The target is an HPr family phosphocarrier protein from Actinomycetes.

Target sequence: PPTCPGGQDDHVPAPGETATRTDSAGETAHATVTLRNPLGLHARPAALLSRAVAELGVPVTIDGVNAASVLELMRLGATGGRELTVAAHGPGAQAAVRAVVAQVAEGFGEA

Starting minibinder sequence: SSEEEYKKDLKKLEKMKELSKKYKPYLDEDIGEFLINQIEKEIKSKKYKKLFEEDKKLKEIYKAIFRFFLDTFKLSDEEKDKIFNEVFN

All structures and binding outcomes here are computed predictions, not experimental measurements.

## Design 1: Asp30 and Glu42

The binder's aspartate 30 changes to valine and glutamate 42 to isoleucine. Asp30 only grazes target Arg51, while Glu42, in helix 2, hydrogen-bonds to target Ser69 and the backbone of Val70 and Leu71.

The design ranks far lower than the starting sequence, which remains the baseline for comparison. No reliable bound structure emerges, plausibly because isoleucine cannot supply those hydrogen bonds.

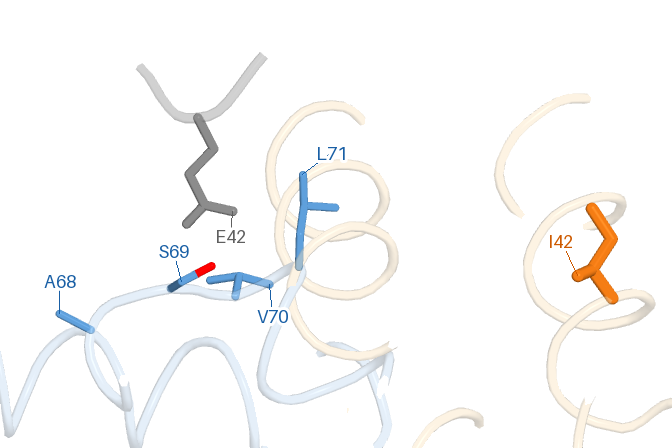
Glutamate 42 (gray) to isoleucine (orange), overlaid on the baseline pose, with target Ala68, Ser69, Val70 and Leu71 in blue. Each close-up shows one of several predicted models, with close polar atoms joined by dashes; the discussion ignores those that don't recur across predictions.

## Design 2: Gly32 and Asp55

This design mutates glycine 32 to methionine and aspartate 55 to proline. Gly32 has no lasting target contact; Asp55, in a loop, forms a salt bridge with target Arg75.

Predicted binding is essentially unchanged, and the baseline stays. The bridge disappears, but binder Leu51 now rests against target Leu71 and Arg75, which may compensate.

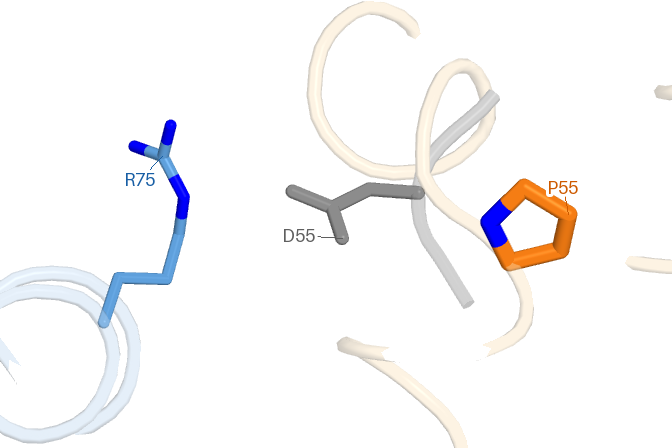
Aspartate 55 to proline, beside target Arg75.

## Design 3: Ile31 and Glu42

In helix 2, isoleucine 31 changes to leucine and glutamate 42 to glutamine. Ile31 lies against target Ala47, Leu48 and Arg51, and Glu42 bonds to the target's Ser69 to Leu71 stretch.

This is a better predicted binder and becomes the baseline. Leu31 keeps the Arg51 contact, and Gln42 the Ser69 bond and Leu71 packing. Binder Asp28 gains a salt bridge to target Arg51, and binder Gln38 takes over the bond to the Val70 backbone. These indirect gains may outweigh packing lost by binder Leu35 and Ile39.

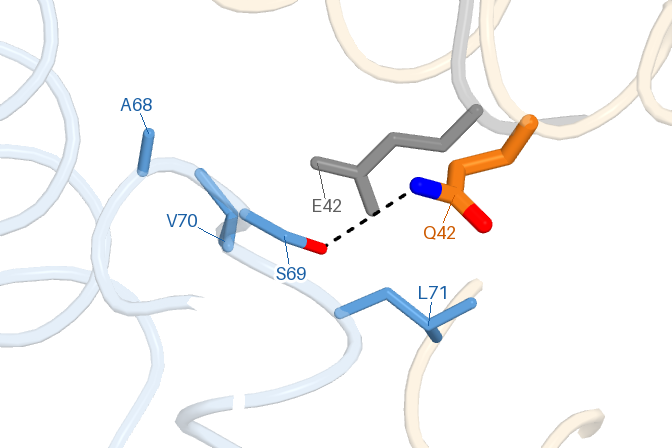
Glutamate 42 to glutamine, with target Ala68, Ser69, Val70 and Leu71.

## Design 4: Asp28 and Phe34

The mutations are aspartate 28 to methionine and phenylalanine 34 to leucine. Loop residue Asp28 pairs with target Arg51, and the Phe34 ring covers target Ser50 and Arg51.

Predicted binding is sharply reduced, and the binder cannot be placed with confidence. Removing both a countercharge and a flat packing surface probably leaves Arg51 poorly matched.

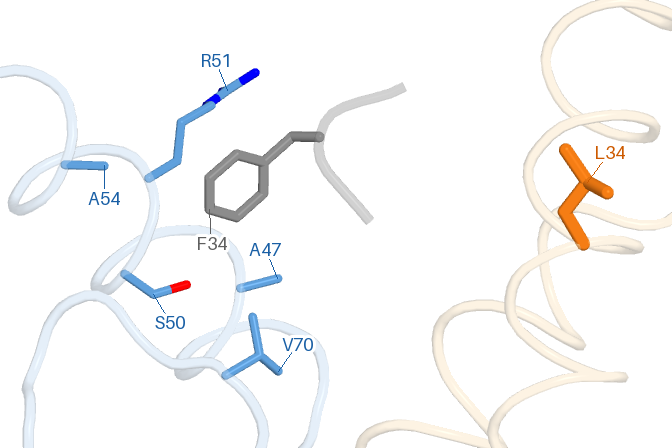
Phenylalanine 34 to leucine, overlaid on the baseline pose near target Ser50 and Arg51.

## Design 5: Phe34 and Leu58

Phenylalanine 34 to leucine now comes with leucine 58 to glutamate. Phe34 touches target Ser50 and Arg51; Leu58, in helix 4, touches target Leu71.

The design ranks lower than the baseline. Leu34 retains only Arg51, Glu58 forms a salt bridge with target Arg75, and binder Gln42 loses its bond to target Ser69. The new charge pair apparently does not repay the lost contacts.

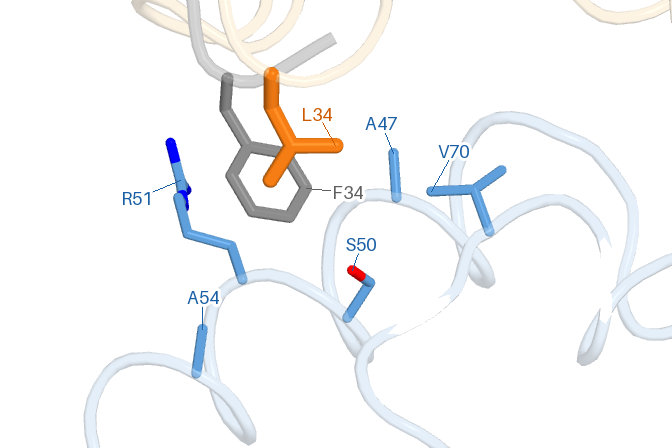
Phenylalanine 34 to leucine, with target Ala47, Ser50, Arg51, Ala54 and Val70.

## Design 6: Asp30 and Gln38

Here aspartate 30 changes to glutamate and glutamine 38 to valine. Asp30 brushes target Arg51. Gln38, in helix 2, hydrogen-bonds to the backbone of target Ala68 and Val70 and leans on Val70.

The predicted effect is strongly negative. Glu30 stays peripheral, and Val38 keeps the packing but neither bond. Exposed backbone groups favor polar partners, so valine is the likelier cause.

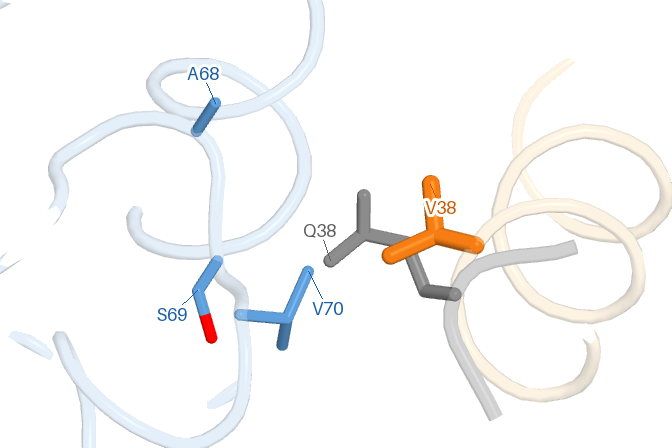
Glutamine 38 to valine, facing target Ala68, Ser69 and Val70.

## Design 7: Asp28 and Asp55

This design combines aspartate 28 to methionine with aspartate 55 to proline. The aspartates pair with target Arg51 and Arg75, respectively.

It is a much poorer predicted binder, with no dependable pose. Since Pro55 is tolerated in design 2, suspicion falls on Met28, although losing both bridges at once could also matter.

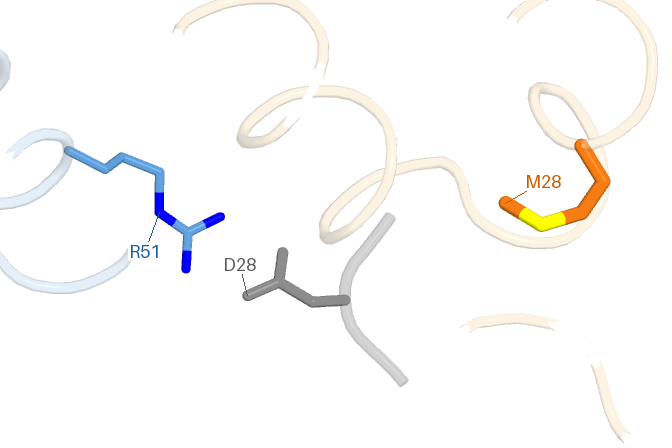
Aspartate 28 to methionine, overlaid on the baseline pose beside target Arg51.

## Design 8: Gln38 and Lys57

Glutamine 38 changes to tyrosine and lysine 57 to methionine. Both original residues bond to target backbone, Gln38 at Ala68 and Val70, and Lys57 at Arg75.

The result ranks far worse. Tyr38 bonds to target Ser69 and the Val70 and Leu71 backbone but misses Ala68, binder Gln42 loses its Ser69 bond, and Met57 scarcely reaches Arg75. The bulky ring may compete with Gln42 for the same site.

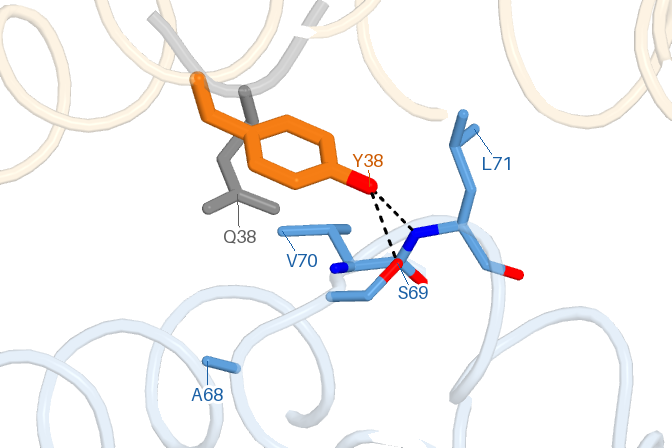
Glutamine 38 to tyrosine, with target Ala68, Ser69, Val70 and Leu71.

## Design 9: Gln38 and Ile65

The mutations are glutamine 38 to tryptophan and isoleucine 65 to leucine. Gln38 bonds to the target's Ala68 and Val70 backbone; Ile65, in helix 4, sits against target Val70 and Met74.

Predicted binding is greatly reduced. Leu65 keeps the same partners, while Trp38 lies on target Val70 and Leu71 without hydrogen bonds. Binder Gln42 loses hold of Ser69 and Leu71, again suggesting crowding by a large ring.

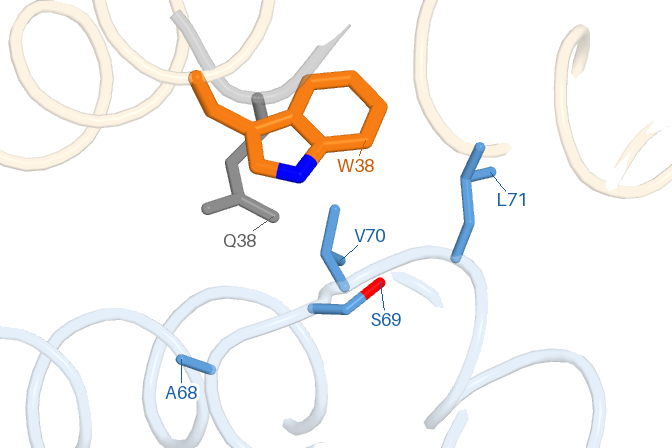
Glutamine 38 to tryptophan, with target Ala68, Ser69, Val70 and Leu71.

## Design 10: Gln38 and Leu58

Glutamine 38 changes to asparagine and leucine 58 to valine. Gln38 bonds to the backbone of target Ala68 and Val70, and Leu58 contacts target Leu71.

Predicted binding is improved, and both mutations enter the baseline. Asn38 keeps both bonds, Val58 rests on target Arg75, and binder Tyr48 replaces binder Tyr62 against Leu71. A shorter amide may make the same bonds with less flexibility to give up, but the two mutations cannot be separated here.

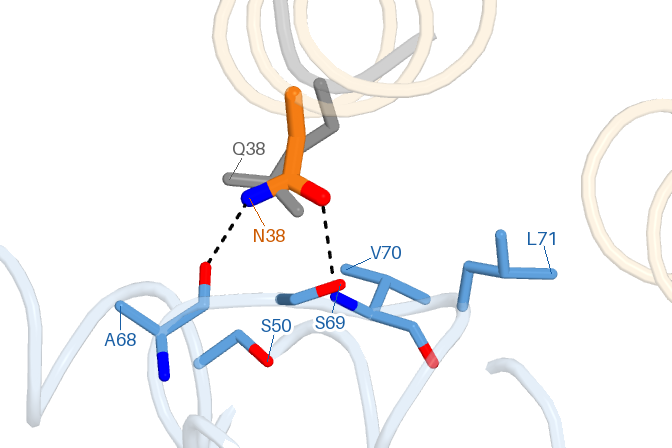
Glutamine 38 to asparagine, with target Ser50, Ala68, Ser69, Val70 and Leu71.

## Design 11: Ile65 and Asp77

This design mutates isoleucine 65 to leucine and aspartate 77 to lysine. Ile65 touches target Val70 and Met74, whereas Asp77, in helix 5, has no stable target partner.

It ranks worse than the new baseline. Leu65 keeps both contacts and adds target Ala43 and Leu71, so the contacts do not explain the decline.

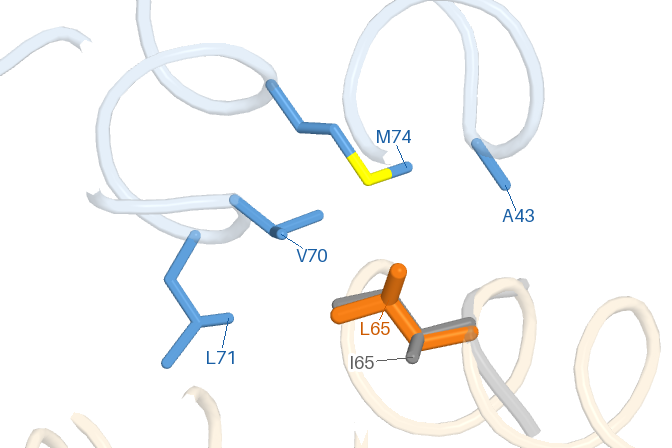
Isoleucine 65 to leucine, among target Ala43, Val70, Leu71 and Met74.

## Design 12: Glu54 and Ala64

Glutamate 54 changes to aspartate and alanine 64 to serine. Glu54 makes no persistent target contact, and Ala64 lightly touches target Ala43 and Met74.

The predicted effect is about neutral, and neither mutation is kept. Ser64 bonds to the Ala43 backbone, but packing around target Leu71 rearranges and binder Asp55 loses its bridge to target Arg75. Gains and losses may cancel.

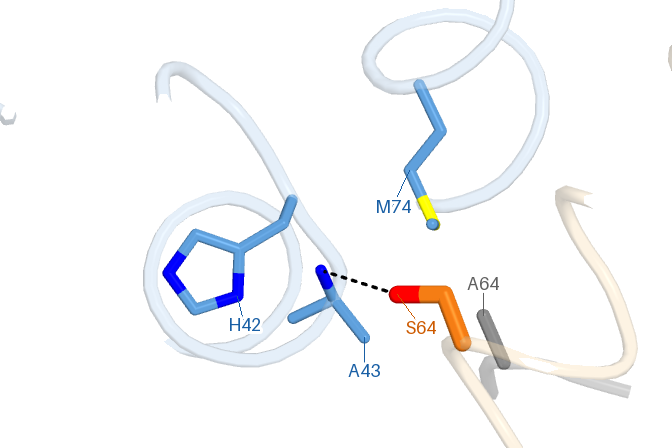
Alanine 64 to serine, near target His42, Ala43 and Met74.

## Design 13: Glu40 and Val58

The mutations are glutamate 40 to lysine and valine 58 to leucine. Glu40 has no regular target partner; Val58 lies against target Arg75.

This is a poorer predicted binder. Leu58 still meets Arg75, but the pose shifts: binder Asp28 and Asp55 lose their salt bridges, and binder Asp9 pairs with Arg75. Valine may fit the baseline pose better, though Lys40 could contribute.

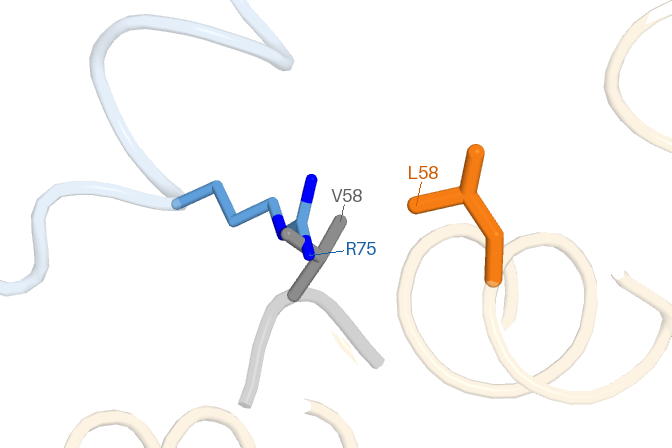
Valine 58 to leucine beside target Arg75, with the baseline binder overlaid on the new pose.

## Design 14: Phe73 and Asp77

Phenylalanine 73, in a loop, changes to leucine, and aspartate 77 to lysine. Neither original residue consistently touches the target.

The design ranks about level with the baseline, which is retained. Both new residues also stay off the interface. Tolerance of Lys77 here suggests that Leu65 accounts for the decline in design 11.

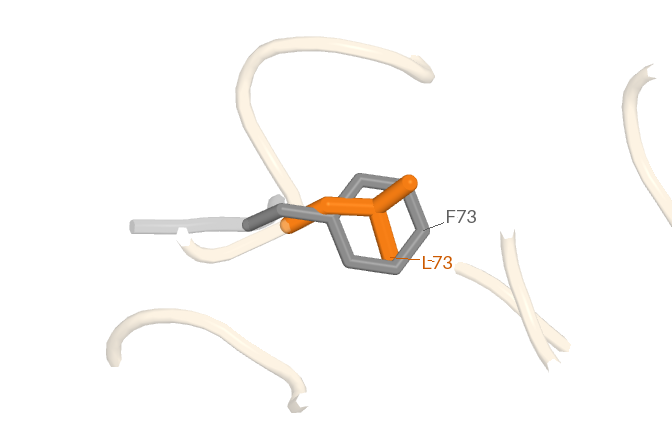
Phenylalanine 73 to leucine, with no target residue near enough to show.

## Design 15: Leu31 and Phe68

This design changes leucine 31 to aspartate and phenylalanine 68 to leucine. Leu31 now only skims target Ala47, Leu48 and Arg51. Phe68, in helix 4, covers target Ala43, Arg44 and Ala47.

It ranks much lower. Asp31 pairs with Arg51 at the expense of binder Asp28, and Leu68 no longer reaches Ala47. The binder seems to surrender hydrophobic surface while merely exchanging salt bridges.

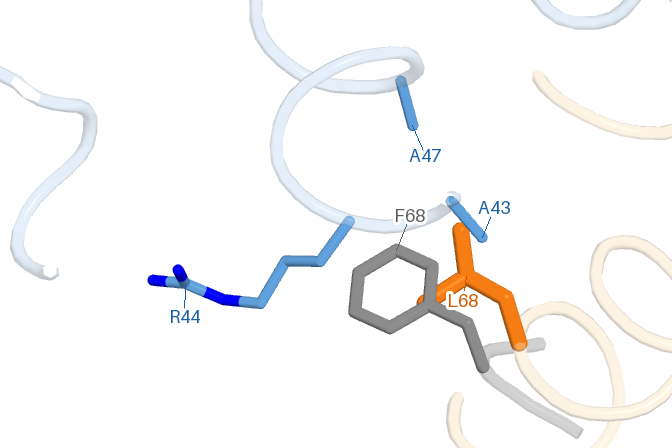
Phenylalanine 68 to leucine, against target Ala43, Arg44 and Ala47.

## Design 16: Asp28 and Phe68

Aspartate 28 changes to tryptophan and phenylalanine 68 to tyrosine. Asp28 pairs with target Arg51, and Phe68 lies across target Ala43, Arg44 and Ala47.

The predicted effect is negative. Tyr68 preserves the ring's contacts, while Trp28 only grazes target Arg44. Losing the Asp28 bridge is the likelier cause, even though binder Asp30 now pairs with Arg51.

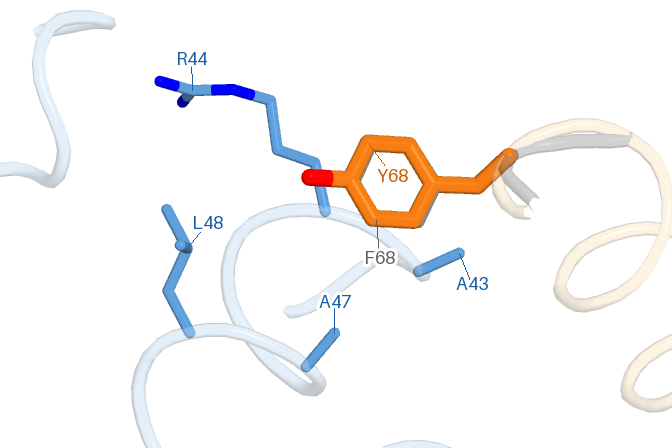
Phenylalanine 68 to tyrosine, with target Ala43, Arg44, Ala47 and Leu48.

## Design 17: Glu14 and Asn38

The mutations are glutamate 14 to lysine and asparagine 38 to glutamine. Glu14, in helix 1, has no sustained target contact; Asn38 bonds to the backbone of target Ala68 and Val70.

Predicted binding is reduced. Gln38 makes the same bonds, but binder Tyr62 replaces binder Tyr48 on target Leu71, reversing the exchange in design 10. Amide length may therefore tune nearby packing, although an effect of Lys14 is not excluded.

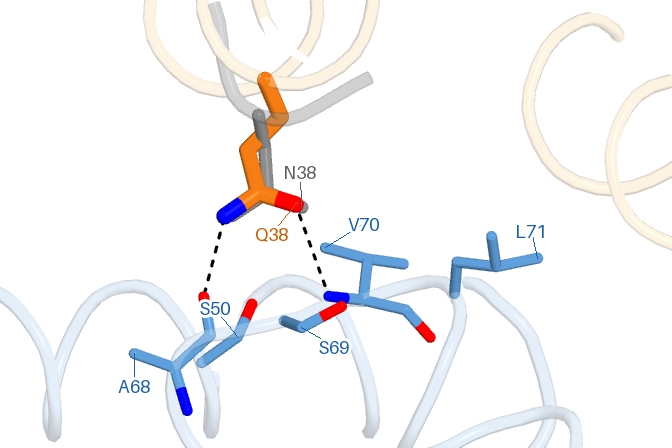
Asparagine 38 to glutamine, with target Ser50, Ala68, Ser69, Val70 and Leu71.

## What the predictions favor

Design 10 is the best overall, ranking far higher than the start, with a confidently predicted interface. It carries isoleucine 31 to leucine, glutamine 38 to asparagine, glutamate 42 to glutamine and leucine 58 to valine.

Final sequence: SSEEEYKKDLKKLEKMKELSKKYKPYLDEDLGEFLINNIEKQIKSKKYKKLFEEDKKVKEIYKAIFRFFLDTFKLSDEEKDKIFNEVFN

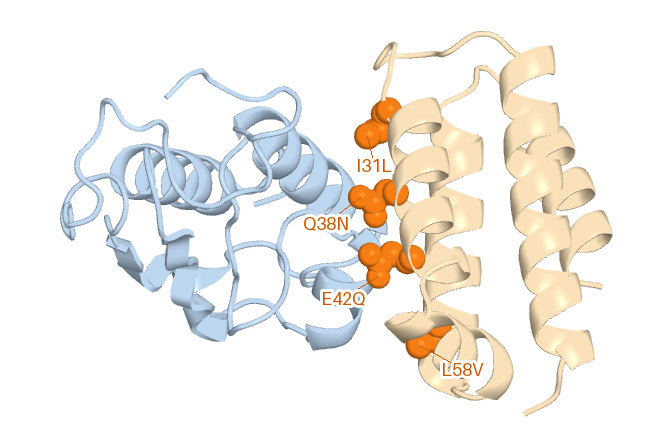
The final complex, with the target pale blue, the binder pale orange and side chains that differ from the start as orange spheres.

The predictions favor a short amide at binder position 38, bonding to the backbone of target Ala68 and Val70, alongside glutamine at 42. Around target Arg51, they favor aspartate at 28 and phenylalanine at 34. The binder's Asp55 bridge to target Arg75 appears more dispensable.

Much of the remaining interface calls for aromatic or branched hydrophobic side chains. Binder Tyr48, Phe52 and Ile61 gather around target Leu71, with Tyr48 also bonding to target Glu72. Binder Val58 meets target Arg75, binder Ile65 covers target Val70 and Met74, and binder Phe68 spans target Ala43, Arg44 and Ala47.

Because the mutations come in pairs, individual preferences remain inferences. On that footing, the predictions argue against valine or large rings at binder position 38, isoleucine at 42, hydrophobic residues at 28, acids at 31 or 58, and leucine at 34, 65 or 68.